# Substitutions in a minibinder against a Bacillaceae sporulation protein

Target, a sporulation protein from Bacillaceae: MRTIDSTLNYLRESLVNHRDNDMTKQIEDKLQTNDFRNEEEFVKSLDQEEIEYLDSVVEQELNYARNAEDDVRVKQLREIYALLF

Starting minibinder: DYQRYFDEILDAIERAAETPELAREASQLVRSVRRKMRKAAAAGELSPEAGRELLARGIRFQIRRLRGRPEEESPEFDRYADALERMLAELEQ

Co-folded model of the target and the binder:
Amino acid sequence: MRTIDSTLNYLRESLVNHRDNDMTKQIEDKLQTNDFRNEEEFVKSLDQEEIEYLDSVVEQELNYARNAEDDVRVKQLREIYALLF
Amino acid sequence: DYQRYFDEILDAIERAAETPELAREASQLVRSVRRKMRKAAAAGELSPEAGRELLARGIRFQIRRLRGRPEEESPEFDRYADALERMLAELEQ
Repeated sequence: MRTIDSTLNYLRESLVNHRDNDMTKQIEDKLQTNDFRNEEEFVKSLDQEEIEYLDSVVEQELNYARNAEDDVRVKQLREIYALLF
Repeated sequence: DYQRYFDEILDAIERAAETPELAREASQLVRSVRRKMRKAAAAGELSPEAGRELLARGIRFQIRRLRGRPEEESPEFDRYADALERMLAELEQ
């Protein structure tokens, strides 16, 4: 049975909204070409510039999800937000 | 005042950095933690418990990165990681 990492799936969906930035495309390429088992493994692959950028994107998407009262999406995005230092 | 307490720990993190490389690492951690605390406060989600957890997560993240380095042969990196572990233990008591 395939294990579904729903946090990374919510992140992939969030990144679609930010494709006007080349850093987003860089991060999407990393997600697409690597088989990350979980969000921690993914974050360990990021350099400091990527972490700072992704932190800002996830924060925006958290605000959107909170305003939409999408509790599941808020919970999922918080999981990766908590790792972006 | 818990904000002062957190600021004291953040200042101690920067003081523990003995080299320019470690100072950059410490400054980036401190900047990130402060940014996340400001964002949590703006969202009405900051509390003493939430702030403590956030600071502990940031410290734990940096310890993990330091200990995971394949070429960590420098005593100053070890001393910095040890200082972070002591601060983490204080936060979690």

All structures and effects on binding described here came from computational prediction, not from experiment.

## R31Y + E45W

Computed binding went down with R31Y + E45W. The substitutions replaced charged residues with aromatics in the binder's second helix and the following loop. Neither this candidate nor the starting design could be placed reliably on the target, so contacts could not explain the drop. The starting design remained the incumbent.

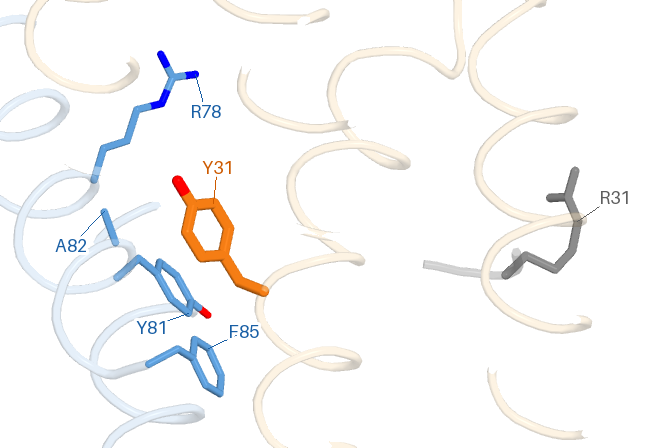
R31Y near target R78, Y81, A82 and F85, with the old binder laid onto the new pose (old side chain gray, new one orange, target residues blue). Only one of the repeated predictions is pictured each time, with dashes for its possible hydrogen bonds; the text follows the consensus of the predictions, so the two can differ.

## R31H + L54Y

R31H + L54Y also lowered computed binding. Histidine shortened binder position 31 and largely removed its charge, while tyrosine added bulk to the third helix. The binder's placement stayed uncertain, leaving the cause unclear.

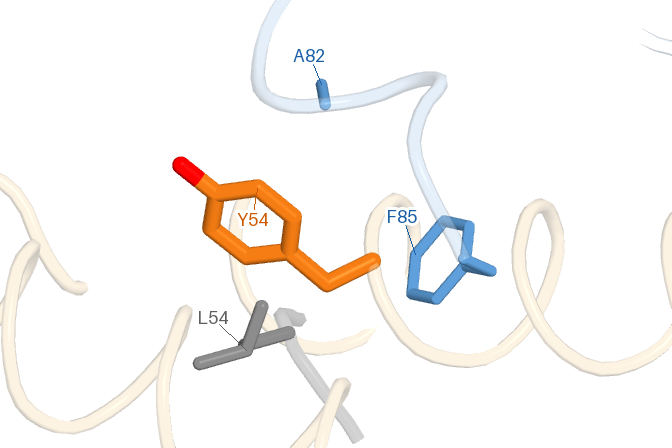
L54Y beside target A82 and F85.

## G44L + E45R

With G44L + E45R, both in the binder's loop, computed binding was about unchanged. R45 formed a salt bridge with target E59, and L44 found no consistent partner. The new charge pair brought no clear advantage, and neither substitution was kept.

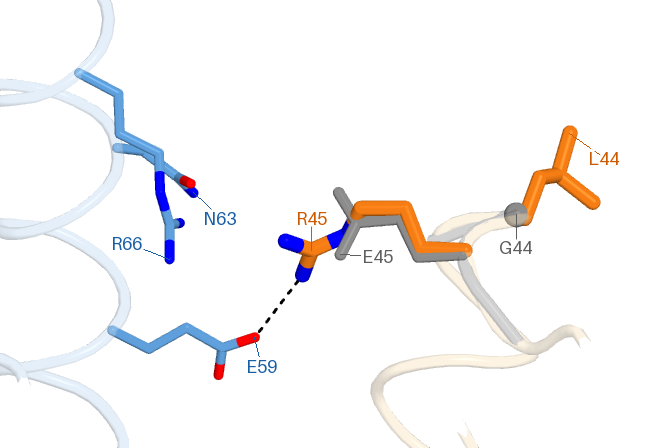
G44L + E45R near target E59, N63 and R66, with the old binder laid onto the new pose.

## Q28S + A43L

Computed binding went up sharply with Q28S + A43L, and this candidate became the incumbent. The binder now had a defined placement, in which its second helix brushed target Q48 and E52 through S28 and target R66 through L43.

A small serine may have let the helix sit closer to a polar surface, and leucine may have suited the hydrocarbon stem of the arginine. Such light contacts hardly explained so large a gain, however, and neither substitution was tested alone.

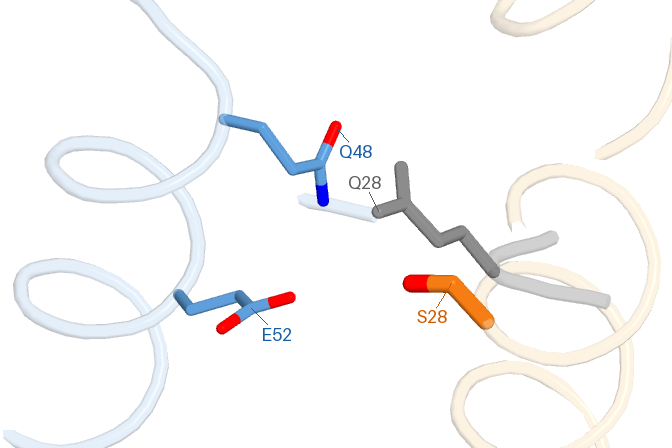
Q28S beside target Q48 and E52.

## K39F + R65F

K39F + R65F sent computed binding far down. In the incumbent, K39 on the second helix lay against target E59 and hydrogen-bonded to N63, while R65 on the third helix hydrogen-bonded to target Q48. Phenylalanine side chains could supply neither bond, and the candidate had no reliable placement. Either substitution could have been responsible.

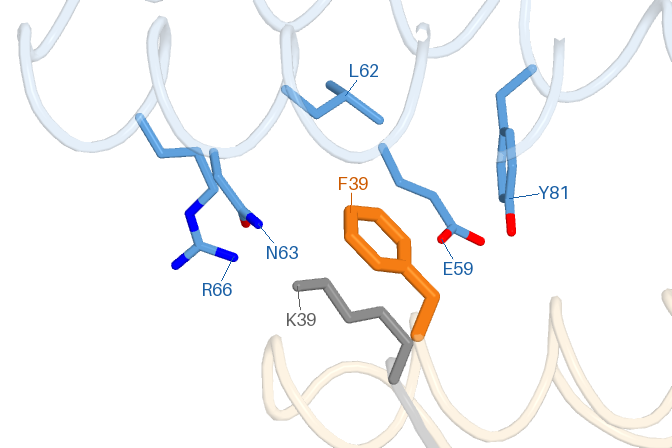
K39F among target E59, L62, N63, R66 and Y81.

## L54V + Y80F

Computed binding fell with L54V + Y80F. Binder V54 still rested against target F85, as the leucine had, and position 80 in the binder's fourth helix made no lasting target contact with either side chain. The hydrogen bond from binder K39 to target N63 disappeared, which suggested an indirect effect on how the helices sat.

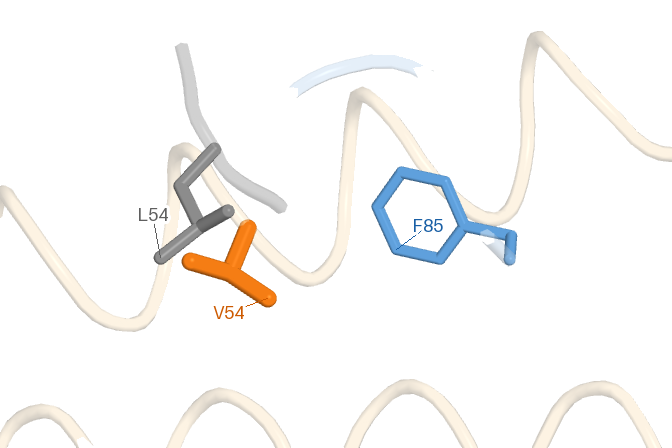
L54V beside target F85.

## F61M + R65F

A large fall in computed binding followed F61M + R65F. Binder F61, on the third helix, had packed against target I51 and F85, but the candidate could no longer be positioned with confidence. R65F had now appeared in two steep losses, casting suspicion on the missing arginine and its bond to target Q48.

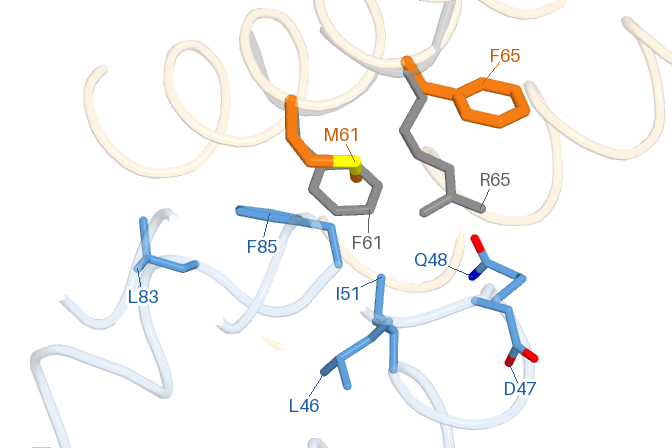
F61M + R65F laid onto the earlier design's pose, near target Q48, I51, L83 and F85.

## S28T + R65Y

S28T + R65Y likewise drove computed binding far down, leaving no dependable pose. Threonine added a methyl group where the binder approached target Q48 and E52. Tyrosine offered a hydroxyl at binder position 65 but lacked arginine's charge and flexibility. Aromatics seemed poorly suited there, although T28 could have contributed.

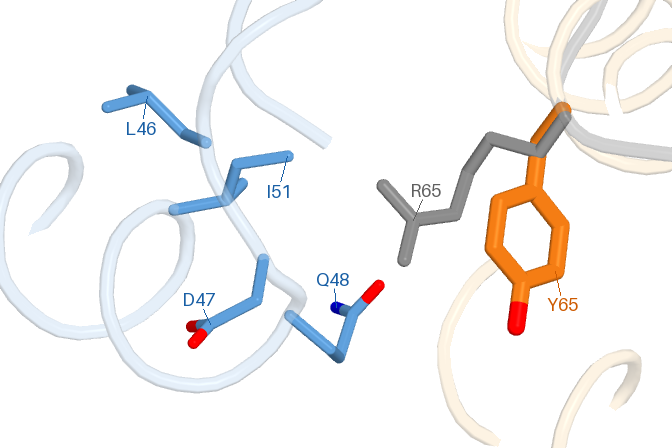
R65Y laid onto the earlier design's pose, near target L46, D47, Q48 and I51.

## K39F + L54V

Computed binding went up with K39F + L54V, and both substitutions joined the incumbent. Binder F39 gave up the lysine's hydrogen bond to target N63 but extended its packing from E59 to L62 and Y81. V54 only grazed target F85. Elsewhere, binder S28 settled against Q48, R35 gained packing with D55 and S56 while losing its D55 salt bridge, and F61 left I51.

The ring plausibly suited the nonpolar patch of target L62 and Y81. Each substitution had previously lost with another partner, so neither could take sole credit.

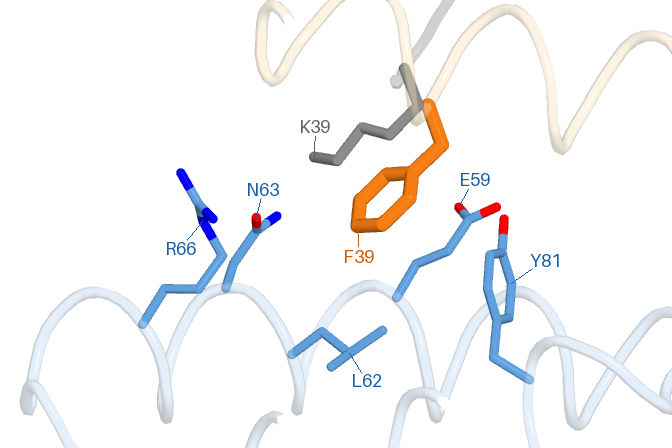
K39F with target E59, L62, N63, R66 and Y81.

## R35A + V54E

R35A + V54E cut computed binding heavily. Binder R35, on the second helix, had stretched across target D55, S56 and E59, forming a salt bridge with E59. Alanine only skimmed D55 and Y81, while E54 put a charge near the hydrophobic target F85.

The pose shifted. Binder S28 and S32 gained hydrogen bonds to target E52 and D55, respectively, and F39 moved from E59 to R78. Binder K36 lost its bond to the L84 backbone, and L43 came off R66. The arginine may have helped hold the helix in register.

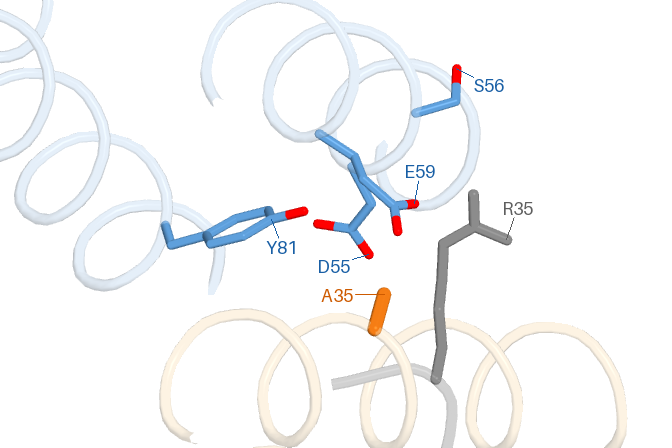
R35A near target D55, S56, E59 and Y81.

## F39K + F61M

Computed binding went down with F39K + F61M. The restored binder lysine formed a salt bridge with target E59 and a hydrogen bond to N63, but no longer covered L62 and Y81. M61 preserved the packing against target L83 and F85.

Binder S28 gained a hydrogen bond to E52 and R35 a salt bridge with D55, while packing was lost between R35 and E59 and between L43 and R66. The added polar bonds apparently did not repay the lost packing.

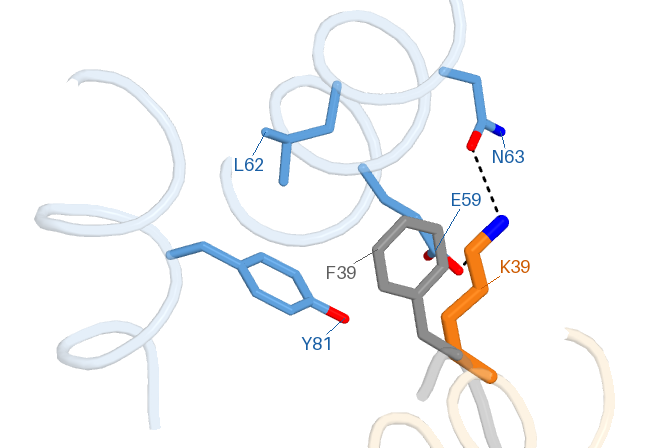
F39K among target E59, L62, N63 and Y81.

## R35E + F39S

With R35E + F39S, computed binding dropped steeply and the placement became uncertain. In the incumbent's pose, glutamate would have faced the like charges of target D55 and E59, and serine would have been too small to cover L62 and Y81. Repulsion and lost packing were both plausible causes.

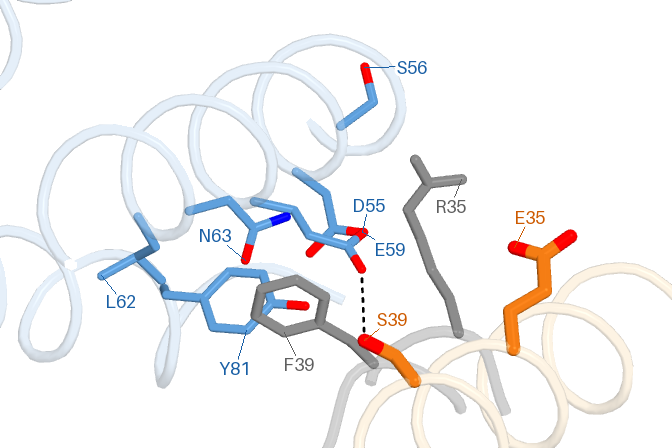
R35E + F39S near target D55, S56, E59, L62, N63 and Y81.

## R35T + G58F

R35T + G58F brought computed binding far down, with no trustworthy pose. Threonine could not replace the salt bridge to target E59. Binder G58, on the third helix, had lain just within reach of target F85, so a bulky ring there may have crowded it.

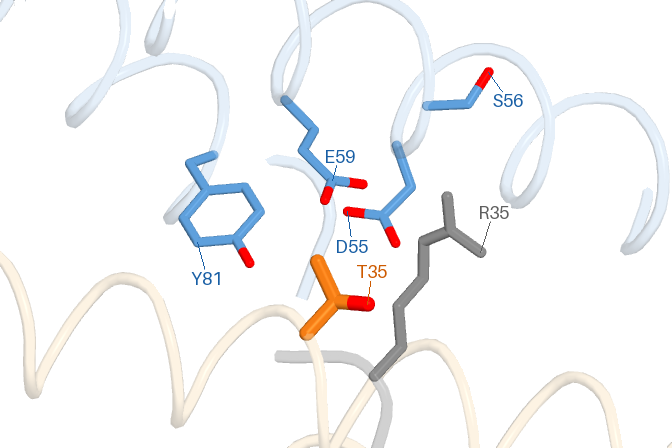
R35T beside target D55, S56, E59 and Y81.

## E25F + S28D + F39V

Computed binding plunged with E25F + S28D + F39V, all on the binder's second helix. E25 had lightly touched target Q48, and S28 had packed against it. Aspartate may have been repelled by nearby target E52, and valine lacked the ring's reach toward L62 and Y81. Without a settled pose, these explanations remained tentative.

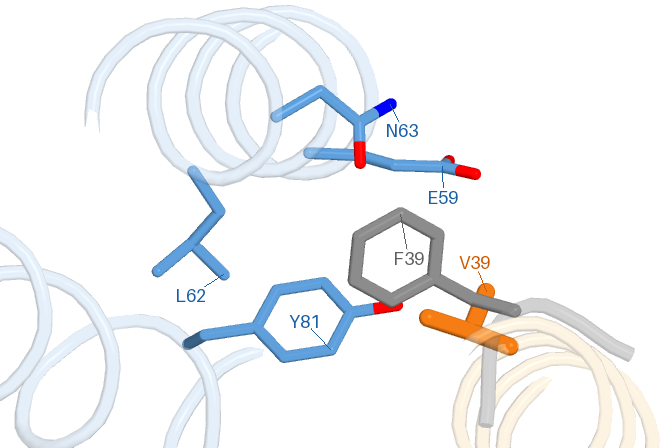
F39V among target E59, L62, N63 and Y81.

## F61M + F77V + Y80F

F61M + F77V + Y80F raised computed binding, and all three were carried forward. Binder M61 kept contact with target F85 but not L83, and S28 gained a hydrogen bond to target E52. Positions 77 and 80, on the binder's fourth helix, had no consistent target contact before or after.

The contacts explained little of the gain. F61M and Y80F had each appeared in losing candidates, so F77V or the combination may have altered the binder's own packing.

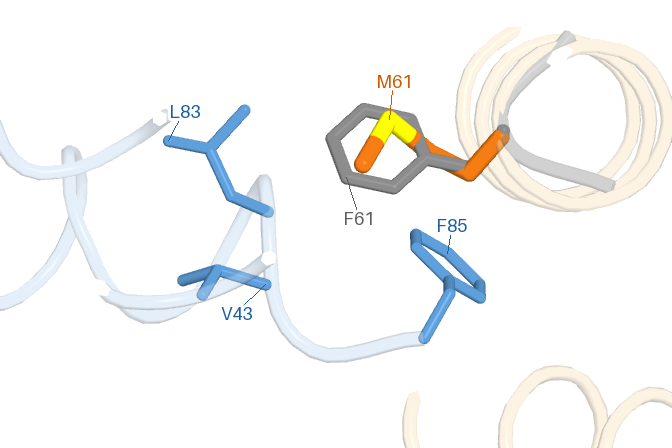
F61M near target V43, L83 and F85.

## R35K + F39Y

Computed binding held roughly level with R35K + F39Y, and the incumbent stayed. Binder K35 formed salt bridges with target D55 and E59 but lacked the arginine's packing. Y39 still covered target E59, L62 and Y81 and hydrogen-bonded to N63. Binder S32 gained packing against F85, while S28 lost it against Q48. Preserving a positive charge and an aromatic ring appeared to preserve what mattered.

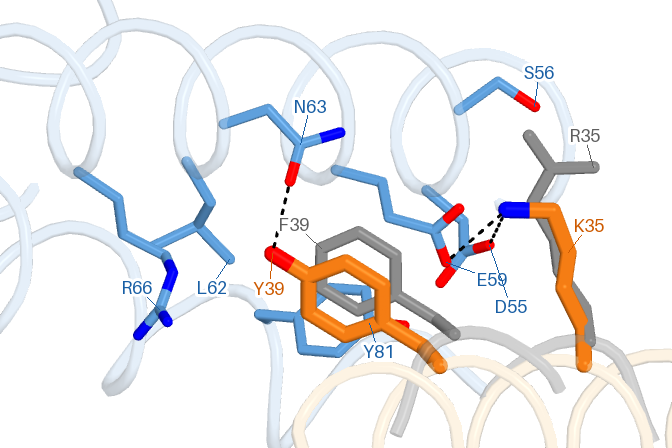
R35K + F39Y near target D55, E59, L62, N63 and Y81.

## The resulting design and what the target favored

The best design overall carried Q28S + K39F + A43L + L54V + F61M + F77V + Y80F. Its computed binding was far above that of the start, and its interface was confidently predicted.

Final sequence: DYQRYFDEILDAIERAAETPELAREASSLVRSVRRKMRFAAALGELSPEAGREVLARGIRMQIRRLRGRPEEESPEVDRFADALERMLAELEQ

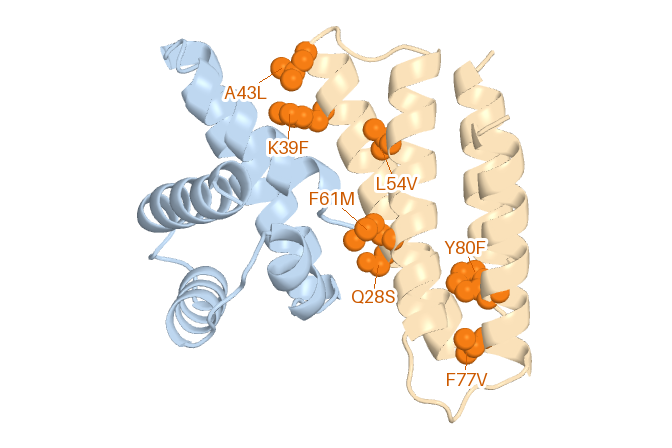
The final complex, with the target pale blue, the binder pale orange and side chains that differ from the start as orange spheres.

The predictions favored a long, positive side chain at binder position 35, facing the acidic target D55 and E59, and an aromatic at 39, covering L62 and Y81. Arginine with phenylalanine served about as well as lysine with tyrosine. They also favored the pairing of a small polar S28, near target Q48 and E52, with a hydrophobic L43 against R66.

Target F85 was surrounded by binder V33, K36, V54, R57 and M61, suggesting a need for nonpolar surface there. Binder R65 hydrogen-bonded to the F85 backbone in the final model and looked worth preserving. Further salt bridges joined binder R31, K36 and E45 to target E52, D55 and R78, respectively.

The predictions disfavored candidates with short or acidic residues at binder position 35, small residues at 39, or aromatics at 65. Acids at 28 or 54 and bulk at 58 also accompanied large losses, on thinner evidence. Because every candidate combined substitutions, each of these preferences remained an inference.